# Shaping a minibinder against L,D-transpeptidase 1

The starting design is a minibinder of 67 residues that has no reliably predicted way of sitting on its target. That target is the catalytic domain of L,D-transpeptidase 1 from Mycobacterium tuberculosis, an enzyme that cross-links the cell wall. Every structure and outcome here comes from computed predictions of the interface, not from measurement.

Target sequence: LIGVASISAHTFTVSRNGEVLRTMPASLGKPSRPTPIGSFHAMSKERTVVMDSRTIGIPLNSSDGYLLTAHYAVRVTWSGVYVHSAPWSVNSQGYANVSHGCINLSPDNAAWYFDAVTVGDPIEVV

Starting binder: MKIKLKKDKILNAFTTEDENGNKRKMAVLKEPIIDEDGDIYYKLFYIDSYDEETGIYYALKYELVKQ

Co-folded model of the target and the binder:
Amino acid sequence: LIGVASISAHTFTVSRNGEVLRTMPASLGKPSRPTPIGSFHAMSKERTVVMDSRTIGIPLNSSDGYLLTAHYAVRVTWSGVYVHSAPWSVNSQGYANVSHGCINLSPDNAAWYFDAVTVGDPIEVV
Amino acid sequence: MKIKLKKDKILNAFTTEDENGNKRKMAVLKEPIIDEDGDIYYKLFYIDSYDEETGIYYALKYELVKQ
Repeated sequence: LIGVASISAHTFTVSRNGEVLRTMPASLGKPSRPTPIGSFHAMSKERTVVMDSRTIGIPLNSSDGYLLTAHYAVRVTWSGVYVHSAPWSVNSQGYANVSHGCINLSPDNAAWYFDAVTVGDPIEVV
Repeated sequence: MKIKLKKDKILNAFTTEDENGNKRKMAVLKEPIIDEDGDIYYKLFYIDSYDEETGIYYALKYELVKQ
């Protein structure tokens, strides 16, 4: 199963054996915090991950501050990029990149990908 | 016994749940490790506590994780 996240198209497209299974609206990292381009793999699957900038000493009110609870999370990088459910950005998915680097999907699409993906499956960011 | 980490050396920190539902704090260091074949690894630390006065995290252990 191969996932392709497109920064310019605001999509996450999942294929198996050359057949597109689903093209999903996505919101990727905003220009100041871009999603890294490259070839990655699904590194872990976690139903819930809390990413809190205070754990590394960055206050929430800082420009670099963050507090995110990610459901149906598939880790892309050890630096903290995930594909995950992001109900707060559904109006931007397919239209604009507004995240801090993660690949934001609707809850239904994130759950679908979470159930379908296997650790080790390719994830490309273009 | 415990490994000391300064917060300015940390790339990413997060909380996850183990198989029993227990919360576990983790941190990844900024500096990668590149092996002889060119593979990139990071140190993933299991965080025990944080000393706000010194800015030092105390970790129990780490494992190498491949990018």

Each candidate is made from the running best, initially the starting design, and its mutations carry forward only if it is predicted to do better.

## The binder's strands and loops

It seems that leucine in place of Tyr57, on the binder's sixth strand, is inconsequential for predicted binding. Neither version docks convincingly, so there are no contacts to compare, and tyrosine stays.

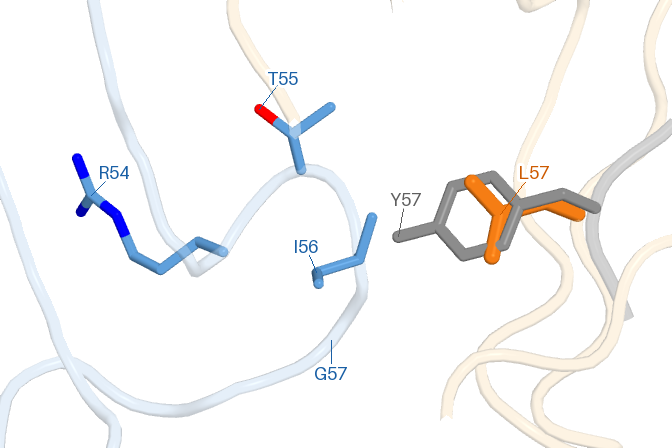
Leucine (orange) in place of binder Tyr57 (gray), with target Arg54, Thr55, Ile56 and Gly57 in blue. Here and below, any dashes link polar atoms that lie close in one sampled model; the text goes by what most predictions agree on, which may be fewer bonds.

Against the target, the candidate with isoleucine in place of Phe14 is predicted to perform better than the running best. A defined pose emerges, with this second-strand side chain resting against target Val49 and Tyr82. Isoleucine plausibly suits that hydrophobic patch in the present design, and it is carried forward.

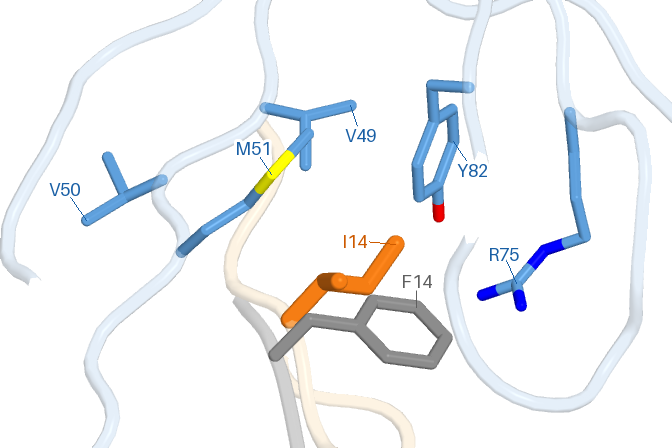
Isoleucine in place of binder Phe14, with target Val49, Met51, Arg75 and Tyr82.

Next to the running best, the candidate with methionine in place of Lys7 and tyrosine in place of Val65 is expected to bind worse. Lys7 lies against target Ile56 and Gly57, and Val65 against target Trp78, but the mutated binder has no dependable placement. Either mutation could be responsible.

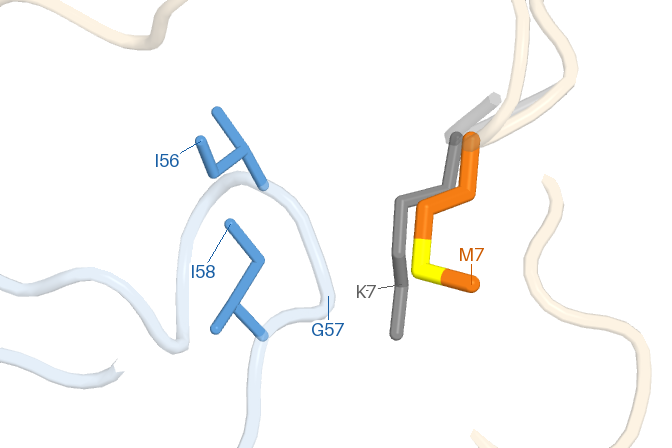
Methionine in place of binder Lys7, with the old binder laid onto the new pose and target Ile56, Gly57 and Ile58.

With aspartate in place of Glu36, the modelled affinity stays about where it was. Neither loop side chain makes steady contact with the target. Elsewhere, binder Lys7 reaches target Thr55 and binder Leu44 reaches target Trp78, without evident benefit, so glutamate remains.

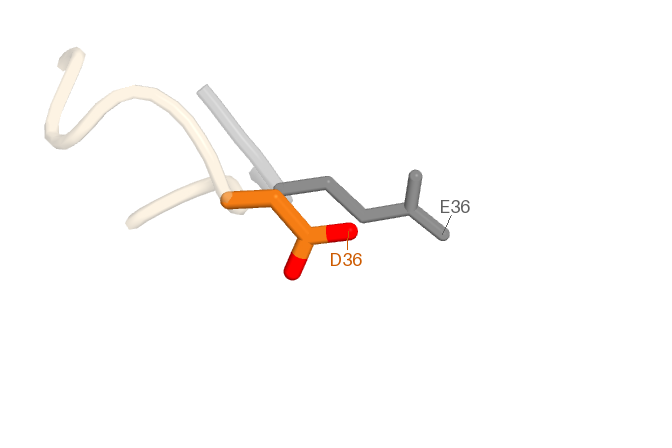
Aspartate in place of binder Glu36, with no target residue near enough to draw.

With glutamine in place of Ala13, the computed affinity is seemingly lower than that of the running best. Alanine, on the second strand, touches target Thr55, whereas glutamine leaves the docking uncertain. There may be too little room for a long polar side chain.

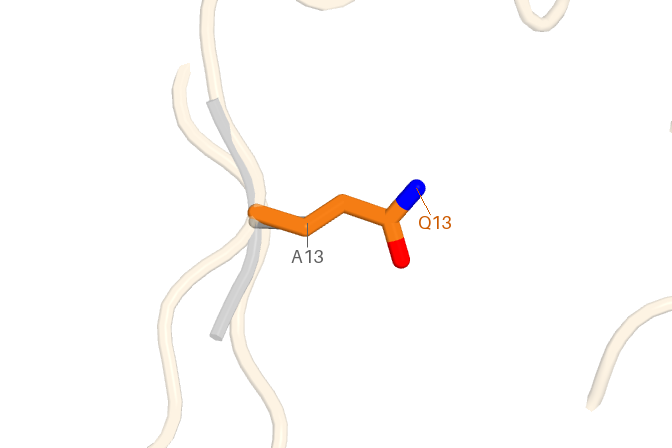
Glutamine in place of binder Ala13, with the old binder laid onto the new pose and no target residue near enough to draw.

Isoleucine in place of Lys7 appears favorable to predicted binding. This loop position now lies against target Thr55 and Ile56 instead of Ile56 and Gly57, and a branched hydrocarbon probably matches that surface better than a flexible, charged side chain. Ile7 joins the running best, although binder Asn12 loses a hydrogen bond to the backbone of target Ser79.

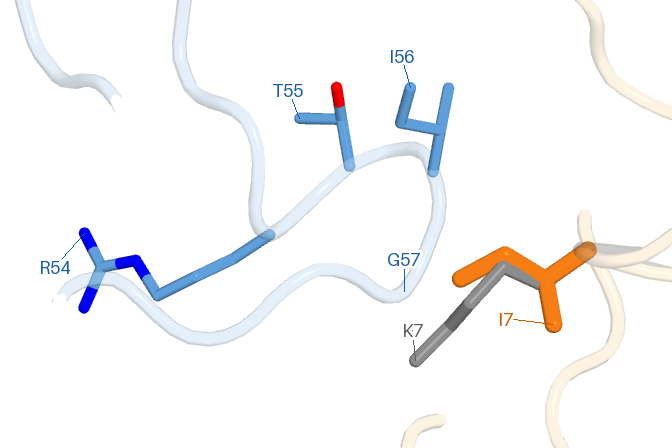
Isoleucine in place of binder Lys7, with target Arg54, Thr55, Ile56 and Gly57.

## Around the target's Trp78 loop

The candidate with serine in place of Gln67 is predicted to perform worse than the running best. The binder's terminal glutamine hydrogen-bonds to the backbone of target Val76 and Trp78 and lies against Thr77 and Trp78. With serine the pose becomes unreliable, perhaps because the side chain is too short to span those partners.

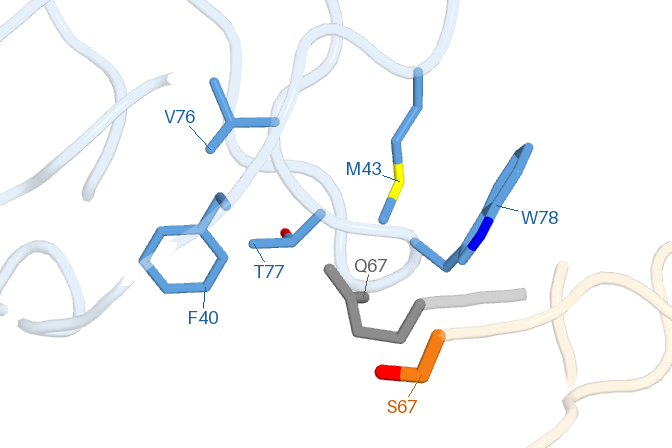
Serine in place of binder Gln67, with target Met43, Val76, Thr77 and Trp78.

Next to the running best, the candidate with isoleucine in place of Asn12 is expected to bind worse. Asparagine nestles against target Ser79 and Gly80, while isoleucine yields no clear docking. A branched, nonpolar side chain may be a poor neighbor for this polar stretch of loop.

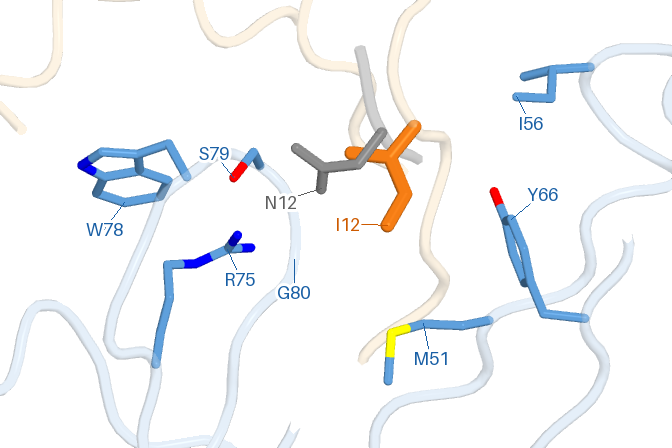
Isoleucine in place of binder Asn12, with target Tyr66, Arg75, Ser79 and Gly80.

With isoleucine in place of Val28 and methionine in place of Tyr57, the modelled affinity falls. In the running best, Val28 touches target Trp78 and Tyr57 hydrogen-bonds to the backbone of target Thr55. The new pose is uncertain, which could reflect added bulk, the missing hydroxyl group, or both.

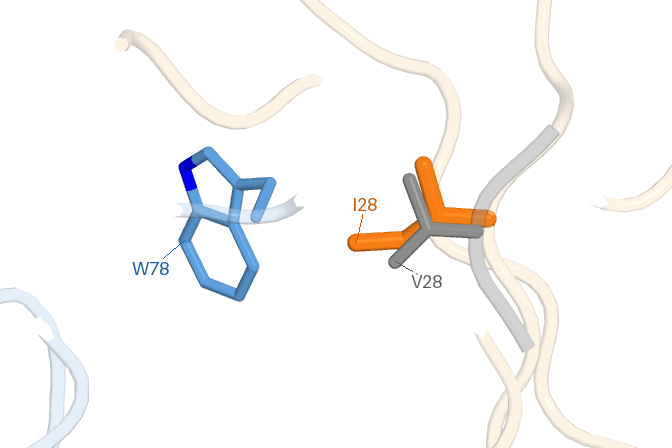
Isoleucine in place of binder Val28, with target Trp78.

With aspartate in place of Asn12, the computed affinity is seemingly about the same. Aspartate, close to asparagine in shape, keeps the contacts with target Ser79 and Gly80 and adds a salt bridge to target Arg75. Binder Ala13 also gains packing and a backbone hydrogen bond with target Thr55. The cost of stripping water from the charges may offset these gains, and Asn12 stays.

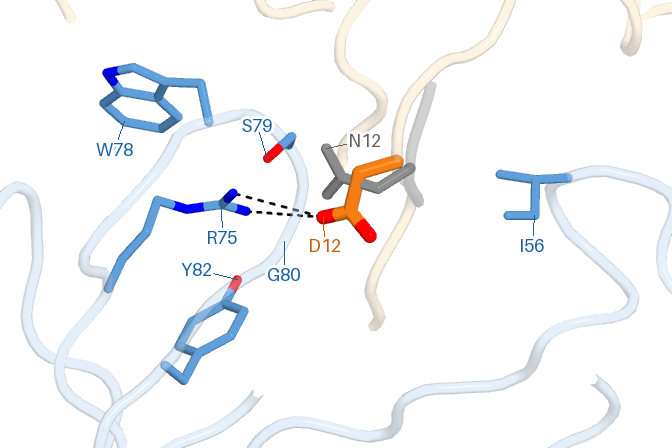
Aspartate in place of binder Asn12, with target Arg75, Ser79 and Gly80.

It seems that valine in place of Asn12 is unfavorable to predicted binding. The fit against target Ser79 and Gly80 gives way to an unsettled pose. Taken with isoleucine and aspartate, this suggests that the position prefers asparagine's polarity or shape.

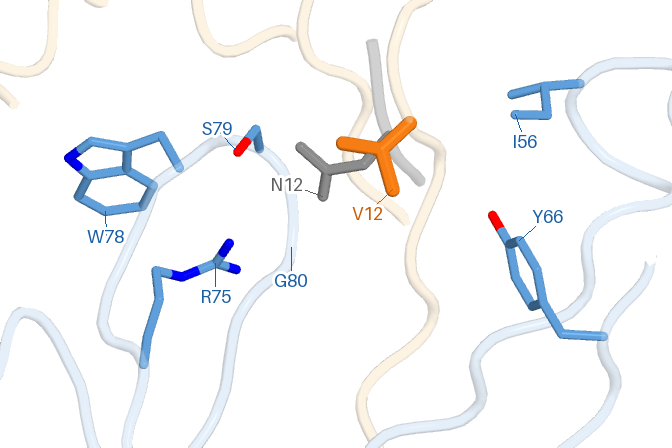
Valine in place of binder Asn12, with target Tyr66, Arg75, Ser79 and Gly80.

Against the target, the candidate with tyrosine in place of Val28 is predicted to perform far worse than the running best. Valine, on the third strand, meets target Trp78, but the tyrosine version cannot be placed with confidence. The large ring probably crowds either the tryptophan or the binder's own side chains.

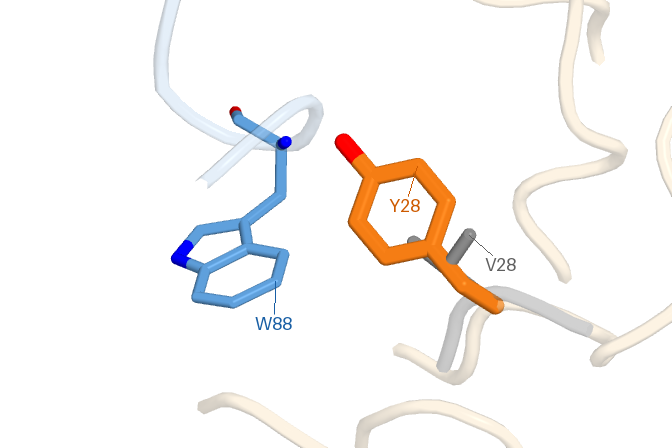
Tyrosine in place of binder Val28, with the old binder laid onto the new pose and target Trp88.

Next to the running best, the candidate with isoleucine in place of Lys66 is expected to bind far worse. Lys66 hydrogen-bonds to target Trp78 through its own backbone, and the mutation leaves no trustworthy pose. Isoleucine has the same backbone groups, so the contacts alone do not explain the loss.

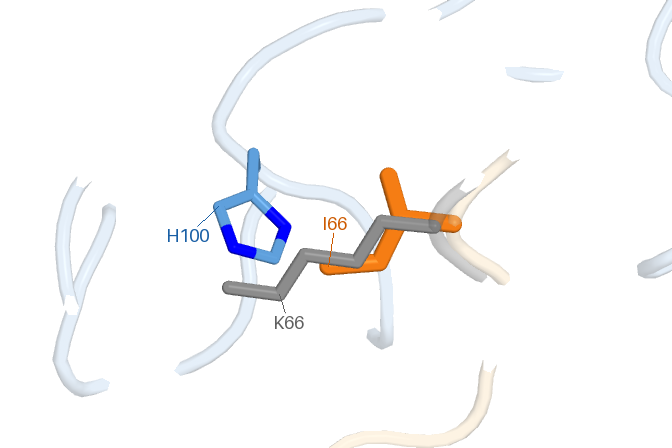
Isoleucine in place of binder Lys66, with the old binder laid onto the new pose and target His100.

## The target's Glu46–Met51 strand and its neighbors

With phenylalanine in place of Ile14 and glutamine in place of Met26, the modelled affinity falls. Position 14 trades target Val49 and Tyr82 for Arg75 and Trp78. Met26 only grazes target Glu46, and Gln26 finds no steady partner. Binder Ile7, Ile10 and Asn12 lose contact with target Thr55, Ile56 and Gly80, respectively, suggesting that the pair shifts the binder.

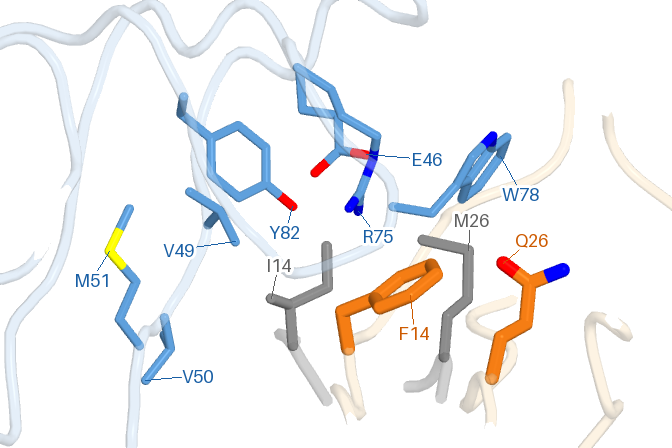
Phenylalanine in place of binder Ile14 and glutamine in place of Met26, with target Glu46, Val49, Arg75, Trp78 and Tyr82.

With isoleucine in place of Thr16 and glutamine in place of Met26, the computed affinity is seemingly far higher than that of the running best. Position 16 still lies against target Glu46, while Gln26 now hydrogen-bonds to target Arg75. Binder Glu17 forms a backbone-to-backbone hydrogen bond with target Thr48, and binder Ala13 gains packing and a backbone hydrogen bond with target Thr55. Closer pairing of binder and target strands may explain the gain. This comparison cannot divide the credit, and both mutations carry forward.

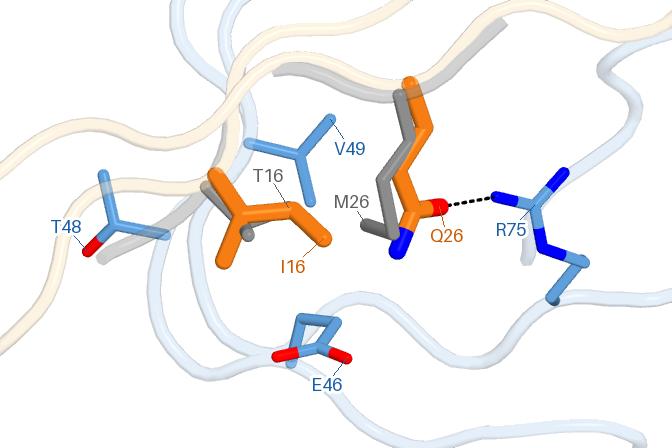
Isoleucine in place of binder Thr16 and glutamine in place of Met26, with target Glu46, Thr48, Val49 and Arg75.

Phenylalanine in place of Ile14, when placed in this running best, appears favorable to predicted binding and is kept. The ring retains target Val49 and Tyr82 and also reaches Met51, Ser79 and Gly80. Binder Ile16 now touches target Val49, and binder Glu17 adds a backbone pairing with target Arg47. Binder Asn12 exchanges its packing for a hydrogen bond to the backbone of target Ser79, while binder Ala13 loses its bond to target Thr55.

This candidate differs from the earlier one bearing Phe14 and Gln26 only in having isoleucine at position 16. The likely lesson is that Ile16 helps seat the strand so that the larger ring can fill the hydrophobic patch.

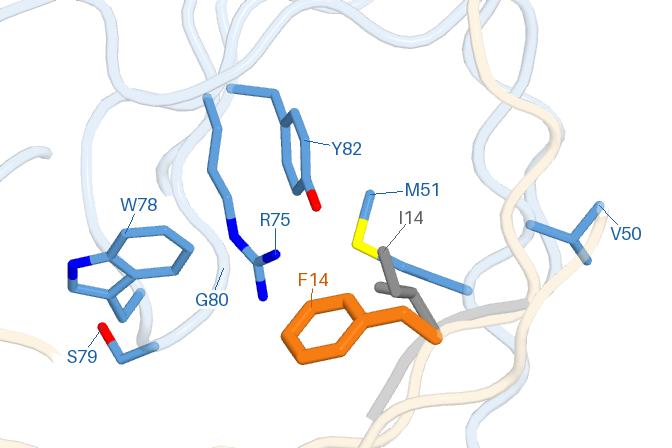
Phenylalanine in place of binder Ile14, with target Met51, Ser79, Gly80 and Tyr82.

The candidate with aspartate in place of Gln67 is predicted to perform worse than the running best. Aspartate keeps the contact with target Thr77 and the bond to the Trp78 backbone, but loses target Met43 and the bond to Val76. Binder Tyr42 also parts from target Trp78 and Ser79, and binder Ile7 from target Thr55. As with serine, the shorter side chain may lack reach.

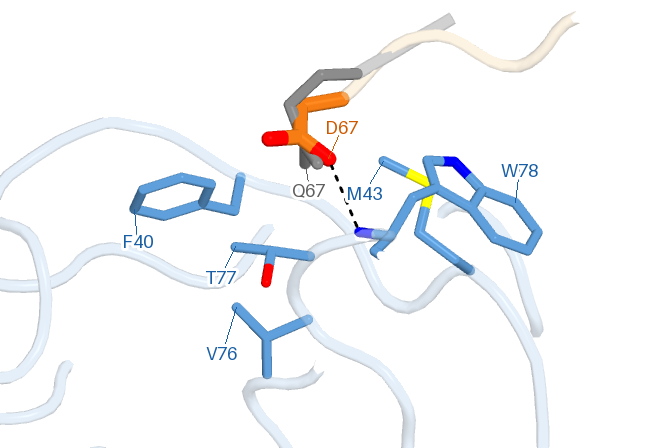
Aspartate in place of binder Gln67, with target Met43, Val76, Thr77 and Trp78.

## The whole interface

The best design overall has isoleucine in place of both Lys7 and Thr16 and glutamine in place of Met26, with the original Phe14 restored. Its interface is confidently modelled, and it is predicted to bind far better than the starting design.

Final binder: MKIKLKIDKILNAFTIEDENGNKRKQAVLKEPIIDEDGDIYYKLFYIDSYDEETGIYYALKYELVKQ

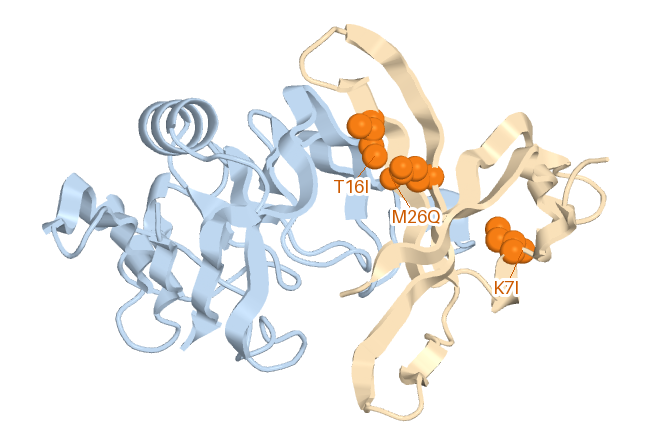
The final complex, with the target pale blue, the binder pale orange and the side chains that differ from the start as orange spheres.

The predictions favor a binder that pairs a strand with the target's backbone, as Thr15 does with target Val50, and Glu17 with target Arg47 and Thr48. Hydrophobic side chains at binder positions 14 and 16 cover target Val49, with phenylalanine preferred at 14 only alongside Ile16. Polar contacts flank them: binder Glu17, Glu19 and Arg24 form salt bridges with target Arg47, Lys45 and Glu46, respectively, and binder Gln26 bonds to target Arg75, though none is tested alone.

At the target's Thr55 and Ile56, the predictions favor isoleucine at binder position 7. Around target Trp78, which binder Tyr42, Leu44 and Val65 all touch, they favor a small polar residue at position 12, lysine retained at 66 and the reach of glutamine at 67. They disfavor branched hydrophobic residues at 12 and 66, glutamine at 13, tyrosine at 28 and shorter side chains at 67.